# Nanobody recognition of a bacterial DUF4180 protein

The target is a bacterial DUF4180 domain-containing protein.

Target sequence: MKFIIHNLNNTSAIELLTDEKCFQSEQDALDLMANVDYQFNSRKIIVHKENVDENFFNLRTGLAGGILQKFTNYKVRLAIVGDFTNYSSKSFRDFMYESNKNKLIMFLPDLDTALKEFES

Starting nanobody, numbered sequentially along its chain: ELQLVESGGGLVQAGGSLTVSCAASGDVLNIVLMGWSRQAPGKERELVAEILGLHLINYADTVKGRFTISRDNAKNTLYLQMNSLKPEDTAMYYCAAYYRGGGETILHWGQGTQVTVSG

Predicted structure:
């Protein structure tokens, strides 16, 4: 598990680089938040869609809701970056739309967009 | 093997203050989260406050503004300062820690310390 530090005007956003799947469980999310806090004292995390466990994107599993609640509880901001244009599930598209409105957990097309959103 | 030992409980008058402590020993290097939960007679155990990592703090709504959680990392000791205590705060207060050992996440509980608020 490697991290890239993106130093912004007033803050740092931390990009996860991994060959492994993340968010396989709520405990994985707690571990990620704790590691980023321990190493960088940052509340702004970027992950790539291709590294997120596929069960996250199936709302029937409850995984997405549980993980996003943990980010909410600790006031940690998350950007998941990648191509979301071809998702067939209307319920997940609606979920992403509502989540993007609160700007705590965001589903964004690319890294540059995520960095702009974290720039306060 | 992680060990958690709570202390500092006791009897206090309503409106008073009390600090409870939790000393962690053993496998302390991999602790992901430490926190306080409480259980009153006939009720379910409920979260009071927790620290994820070093700085990420979460409080139950019922204690916000009255309770302060803190951690002394050098001593591996977790504190809960309780101010403006109410009779409904009466409970057994448990220290808990999540840690990863050998690729597993393990929840460990202390034995608890009793806090009784009278008046």
């Amino acid at each position: 598990m490697k991290f890239i530090i993106h130093n912004l005007n007033n803050t740092s956003a931390i990009e996860l680089l991994t060959d492994e799947k993340c968010f396989q469980s709520e405990q994985d999310a707690l571990d990620l938040m704790a590691n980023v806090d321990y190493q960088f004292n940052s509340r702004k995390i970027i992950v790539h869609k291709e590294n997120v466990d596929e069960n996250f994107f199936n709302l029937r599993t409850g995984l997405a809701g549980g993980i996003l609640q943990k980010f909410t509880n600790y006031k940690v901001r998350l950007a998941i970056v990648g191509d979301f244009t071809n998702y067939s599930s209307k319920s997940f598209r609606d979920f992403m739309y509502e989540s993007n409105k609160n700007k705590l957990i965001m589903f964004l097309p690319d890294l540059d967009t995520a960095l702009k959103e974290f720039e306060s | 093997e992680l060990q958690l030992v709570e202390s500092g409980g006791g009897l206090v008058q309503a409106g008073g203050s009390l600090t409870v402590s939790c000393a962690a020993s053993g496998d302390v290097l991999n602790i992901v989260l430490m926190g306080w939960s409480r259980q009153a007679p006939g009720k379910e155990r409920e979260l009071v406050a927790e620290i994820l990592g070093l700085h990420l703090i979460n409080y139950a709504d019922t204690v916000k503004g009255r309770f302060t959680i803190s951690r002394d990392n050098a001593k591996n000791t977790l504190y809960l300062q309780m101010n403006s205590l109410k009779p409904e705060d009466t409970a057994m207060y448990y220290c808990a820690a999540y840690y990863r050992g050998g690729g597993e996440t393990i929840l460990h509980w202390g034995q608890g310390t009793q806090v009784t608020v009278s008046g």

All structures and binding outcomes described here are computed predictions, and none comes from an assay.

## CDR3 and its neighbouring loops

Round 1 makes the substitution Y98→Q in the binder's CDR3, where the tyrosine only grazes target Q27. By the model, the variant is more likely to bind than the starting design. Q98 forms a hydrogen bond to Q27, which suggests that a flexible amide meets this polar partner better than a bulky ring does. The variant becomes the template, the leading design so far, on which each new round is built and against which it is judged.

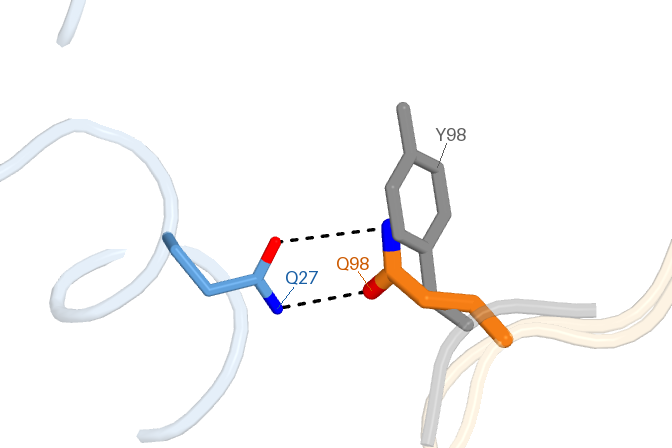
Y98→Q beside target Q27, with the old side chain in gray, the new one in orange and the target in blue. Only one of the repeated predictions is pictured each time, with dashes for its possible hydrogen bonds; the text follows the consensus of the predictions, so the two can differ.

Round 2 tries G101→R, further along CDR3, at a glycine with no lasting target contact. Predicted binding is about the same, and the template stays. The arginine finds no steady partner either, so its charge probably has little to act on.

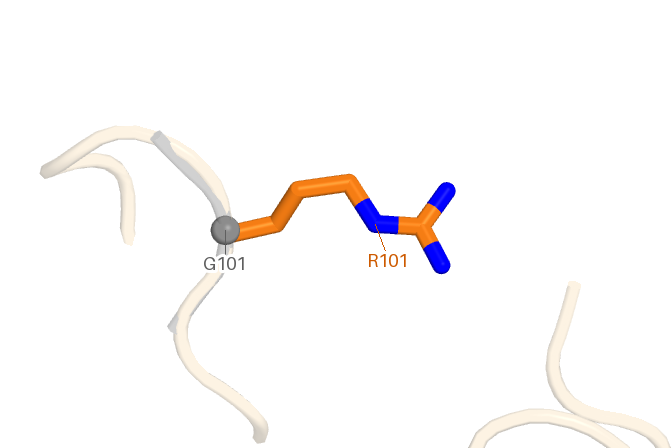
G101→R, with no target residue near enough to be drawn.

Round 3 combines L54→R/H55→R/Q98→R. In CDR2, L54 lies against target Y38 and makes a backbone hydrogen bond to target D37. Its neighbour H55 bonds to target D37 and R43 through its backbone, while its ring touches and hydrogen-bonds to target D37 and N41. Binder Q98 holds the bond to Q27.

The variant is far less likely to bind, by the model, and is dropped. It cannot be placed reliably on the target, so its contacts are unknown. Three long cations may crowd the interface, but no single one can be blamed.

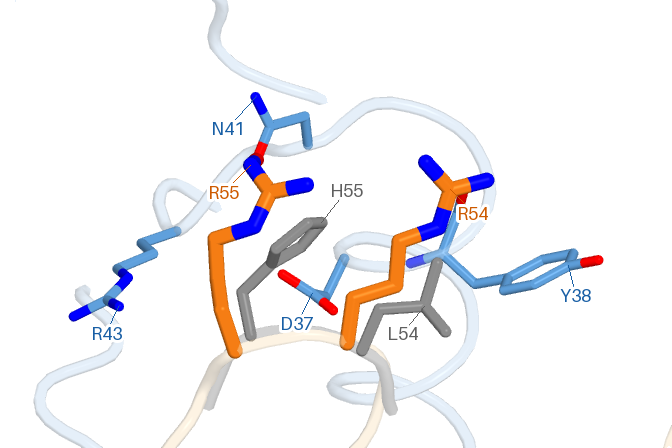
L54→R and H55→R with target D37, Y38, N41 and R43.

Round 4 makes M34→I in CDR1, where the methionine has no persistent contact with the target. The variant is expected to bind about as well as the template and is not kept. The isoleucine also stays out of the interface, consistent with a neutral exchange of hydrophobic side chains.

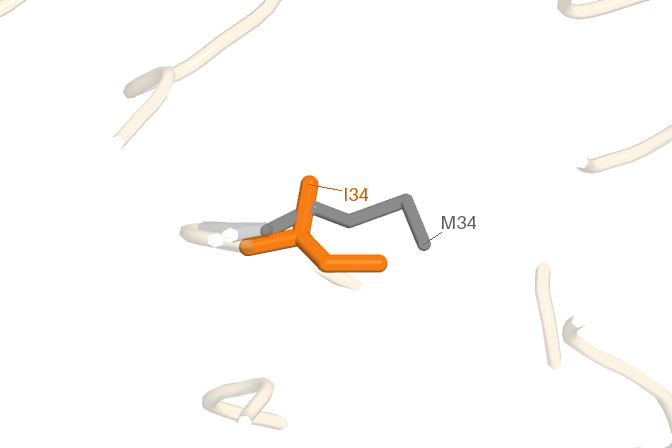
M34→I, with no target residue close enough to show.

Round 5 spans the three loops with V32→I/H55→R/Q98→P. Binder V32 lightly brushes target Q27, L30, D31 and A34, H55 engages D37, N41 and R43, and Q98 bonds to Q27. A much weaker binder is expected, and the template stands.

I32 now rests on target D31 and A34. R55 keeps the backbone bonds and a bond to N41, and adds a salt bridge to D37, while P98 loses touch with the target. Proline cannot replace the amide's hydrogen bond and may distort CDR3, although this round does not separate the three effects.

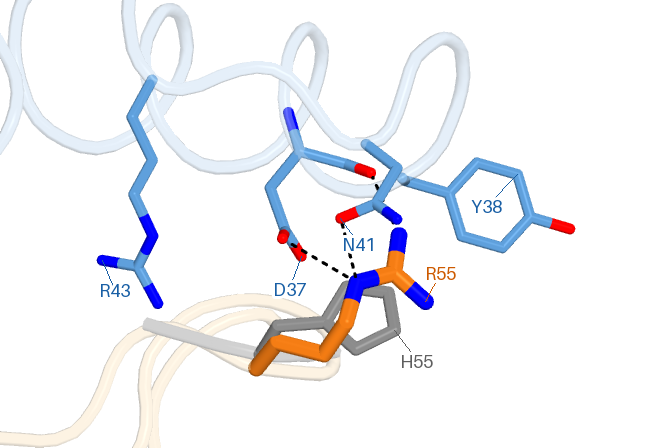
H55→R with target D37, Y38, N41 and R43.

## CDR2 and the target's helical face

Round 6 brings together M34→I/N58→Y/G101→R. Of the three outgoing residues, only N58 in CDR2 has a steady contact, with target Y74. The model finds this variant more likely to bind, and all three substitutions enter the template.

Y58 lies across both N73 and Y74 of the target. I34 and R101 still have no steady partner, and binder E50 stops packing against Y74 but keeps its hydrogen bond to it. Since the other two substitutions make no clear difference singly, the wider reach of Y58 is the likeliest source of the gain.

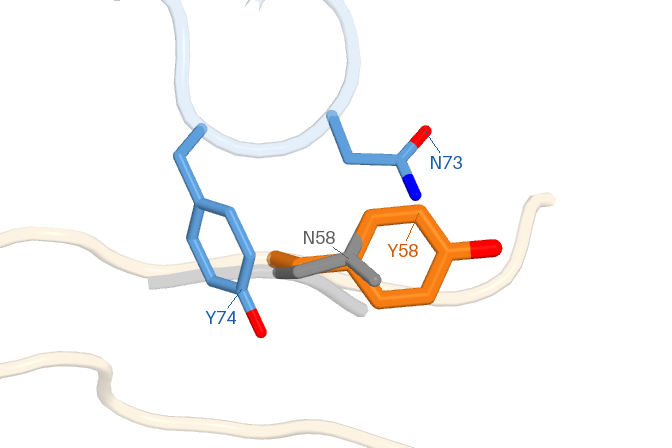
N58→Y beside target N73 and Y74.

Round 7 tests V32→W/E50→L/H55→K. V32 skims the target helix from Q27 to A34, E50 hydrogen-bonds to target Y74, and H55 sits among target D37, N41 and R43. Binding becomes far less likely, by the model, and the variant is set aside. No dependable binding geometry emerges. An oversized indole, the loss of the glutamate's hydrogen bond and the removal of the histidine ring are all plausible causes.

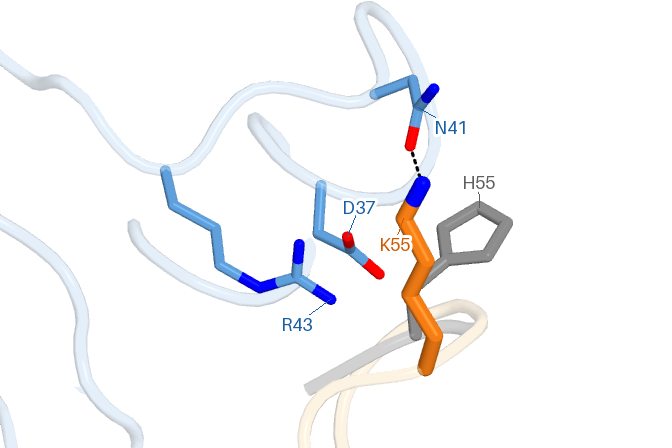
H55→K with target D37, N41 and R43.

Round 8 applies L54→A to the leucine that leans on target Y38 and bonds through its backbone to D37. The predicted likelihood of binding hardly moves, so the template keeps leucine. Alanine preserves both interactions, and the backbone of binder G53 gains a hydrogen bond to Y38. Most of the leucine side chain appears dispensable.

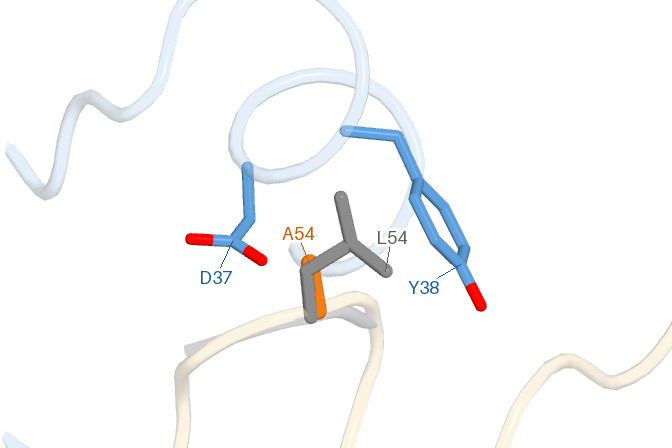
L54→A beside target D37 and Y38.

Round 9 makes L52→R, at a leucine nestled among target L30, M33, A34 and Y74. The result is expected to be a far weaker binder and is discarded. The model settles on no convincing complex. The leucine's surroundings are largely nonpolar, so an arginine there would probably have to shed water with no counter-charge to repay the cost.

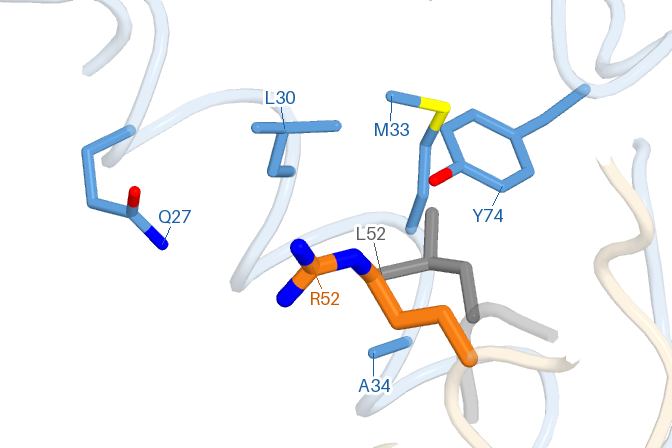
L52→R with target Q27, L30, M33, A34 and Y74.

Round 10 introduces I31→D/H55→Y/Y58→L. In the template, the backbone of I31 in CDR1 bonds to target Y38, H55 bonds to target D37, N41 and R43, and Y58 covers target N73 and Y74. By the model, this combination is much less likely to bind, and it goes no further.

The binder's new D31 loses the Y38 bond and only brushes target A34. Y55 retains the packing and backbone bonds but lacks histidine's side-chain hydrogen bonds, while L58 still covers N73 and Y74. Elsewhere, binder E50 again packs against Y74, and binder R100 gains a salt bridge to target D28. The lost hydrogen bonds may outweigh these additions, though no substitution is isolated.

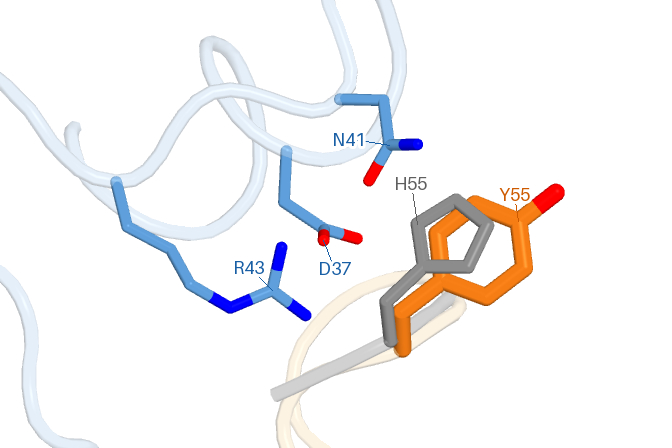
H55→Y with target D37, N41 and R43.

Round 11 examines L56→Y, where the leucine fits against target M33, D37, R43, Y74 and V76. The variant is expected to be a weaker binder, so L56 stays. Tyrosine keeps all these neighbours and adds a hydrogen bond to the backbone of target S42, so the contacts do not explain the decline. The larger, stiffer ring may fit only with strain.

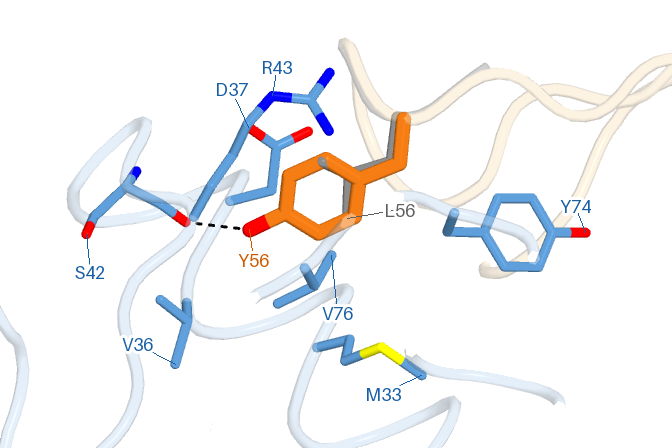
L56→Y among target M33, V36, D37, S42, R43, Y74 and V76.

Round 12 makes Y58→Q, replacing the ring that lies over target N73 and Y74. The modelled chance of binding is essentially unchanged, and the template retains tyrosine. Glutamine touches both residues and hydrogen-bonds to Y74. An aromatic ring therefore seems unnecessary here, and what Y and Q share, unlike the original asparagine, is contact with N73.

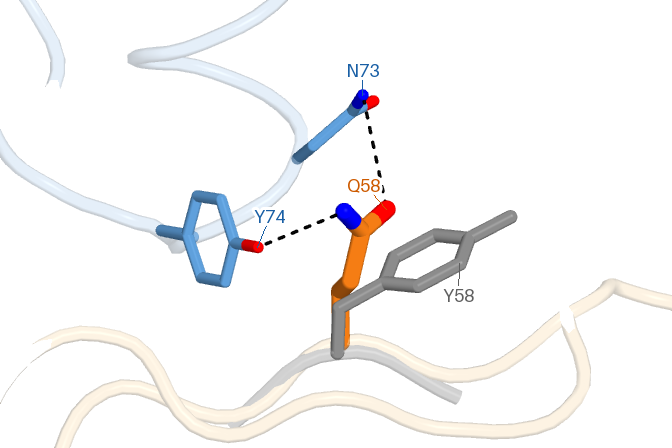
Y58→Q beside target N73 and Y74.

Round 13 tries L52→I, an isomer of the leucine that contacts target L30, M33, A34 and Y74. The model makes this variant far less likely to bind, and it is rejected. Isoleucine still meets A34 and Y74 but no longer packs against L30 or M33. Branching closer to the backbone probably leaves part of the patch uncovered, so hydrophobicity alone appears insufficient.

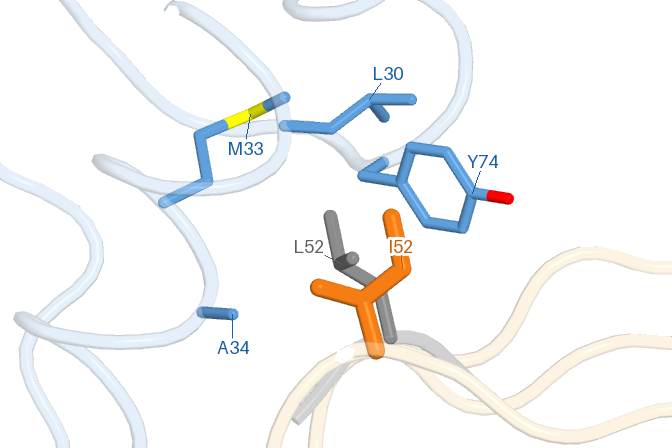
L52→I with target L30, M33, A34 and Y74.

## Along the helix from target L30 to Y38

Round 14 makes R100→K in CDR3, where the arginine forms a salt bridge with target D31. The variant is expected to be a stronger binder and becomes the template. Lysine forms the same bridge, leaving the gain unexplained by contacts. Its smaller charged group may be easier to accommodate beside the helix.

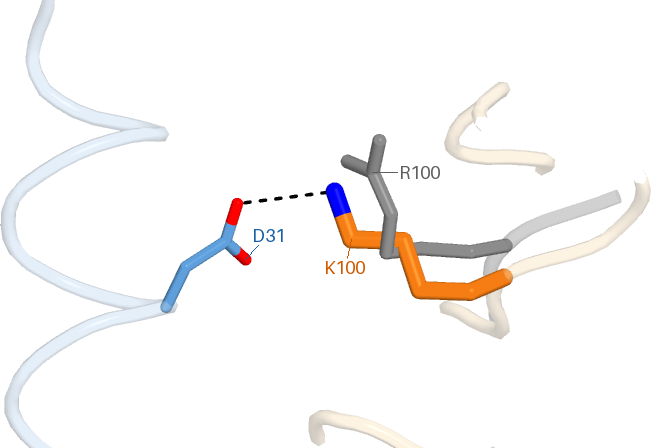
R100→K beside target D31.

Round 15 tests G53→V in CDR2, at a glycine in glancing contact with target A34, D37 and Y38. A far weaker binder is predicted, and glycine is retained. No reliable bound arrangement is found. Valine may collide with the helix or disfavour the loop shape that presents the backbone of binder residues 54 and 55 to D37.

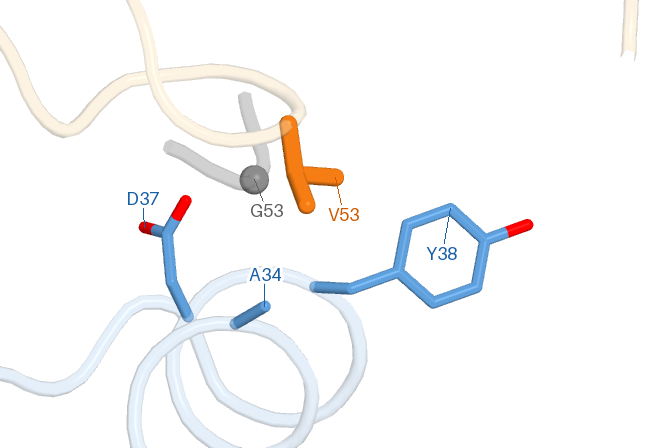
G53→V with target A34, D37 and Y38.

Round 16 introduces L33→Y in CDR1, where the leucine only just reaches target L30. By the model, binding is about as likely as before, and the substitution is not adopted. The tyrosine rests more fully on L30, but this extra contact apparently adds little.

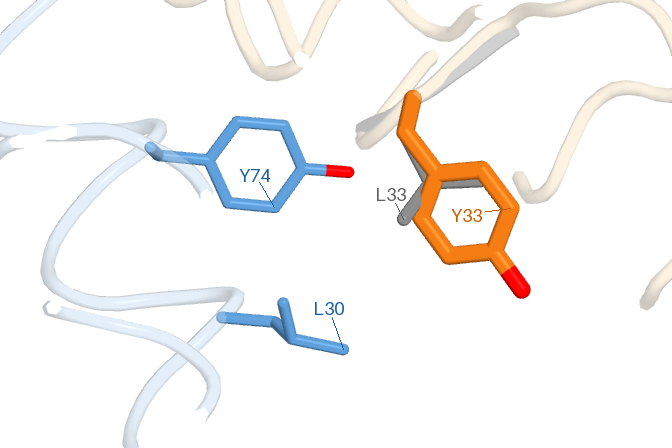
L33→Y with target L30 and Y74.

Round 17 makes L54→N, again replacing the leucine that touches target Y38 and bonds through its backbone to D37. Expected binding strength stays level, and the template is unchanged. Asparagine maintains both interactions, and binder R71 gains a hydrogen bond to Y38. As with alanine, the backbone seems to matter more than the side chain.

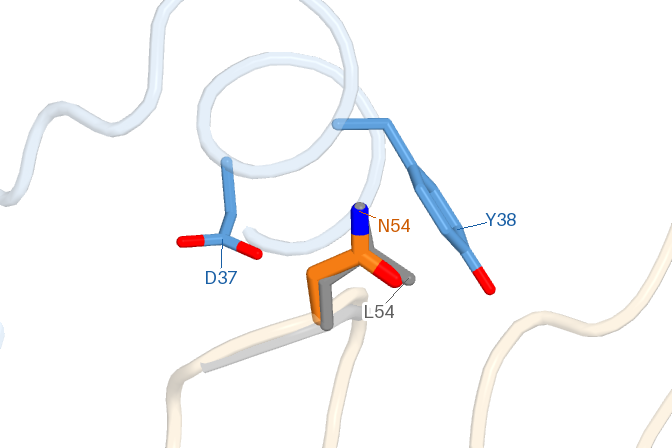
L54→N beside target D37 and Y38.

Round 18 tries H55→R alone, at the histidine that bonds to target D37, N41 and R43. The variant is expected to be a comparable binder, so histidine remains. Arginine preserves the backbone bonds, the packing and a hydrogen bond to N41, and it engages D37 through both a salt bridge and a bond to that residue's backbone. One polar network apparently stands in for another. The losses in rounds 3 and 5, on an earlier template, therefore probably arise from the accompanying substitutions or from the combinations.

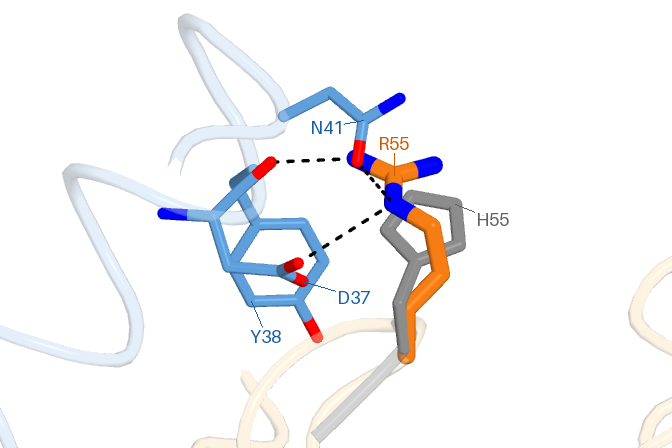
H55→R with target D37, Y38 and N41.

## The interface as a whole

The best design overall is the template from round 14, carrying M34→I/N58→Y/Y98→Q/R100→K/G101→R. By the model, it is far more likely to bind than the starting nanobody, and its interface is predicted with confidence. I34 and R101 are carried along without steady target contacts.

Final sequence: ELQLVESGGGLVQAGGSLTVSCAASGDVLNIVLIGWSRQAPGKERELVAEILGLHLIYYADTVKGRFTISRDNAKNTLYLQMNSLKPEDTAMYYCAAQYKRGGETILHWGQGTQVTVSG

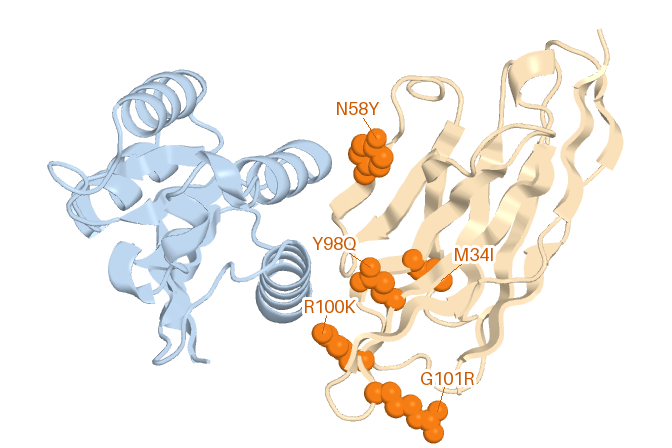
The final complex, with the target in pale blue, the binder in pale orange and the side chains that differ from the start as orange spheres.

The predictions favour a binder whose CDR2 carries most of the interface. Leucines at 52 and 56 cover the nonpolar surface around target M33 and Y74, and glycine at 53 sits close to the helix. The backbone at 54 and 55 bonds to target D37. Position 54 accepts leucine, alanine or asparagine, while 55 suits histidine or arginine, whose side chains engage both D37 and N41.

Around this core, the favoured binder has tyrosine or glutamine at 58 to span target N73 and Y74, glutamine at 98 for target Q27, and lysine at 100 for target D31. It also keeps the hydrogen bonds from E50 to target Y74 and from the I31 backbone to target Y38, though neither position is varied alone.

The predictions disfavour arginine or isoleucine at 52, valine at 53 and tyrosine at 56, along with the combinations that remove several polar interactions. On this surface, they reward preserving the shape of the CDR2 core and adjusting the side chains at its edge.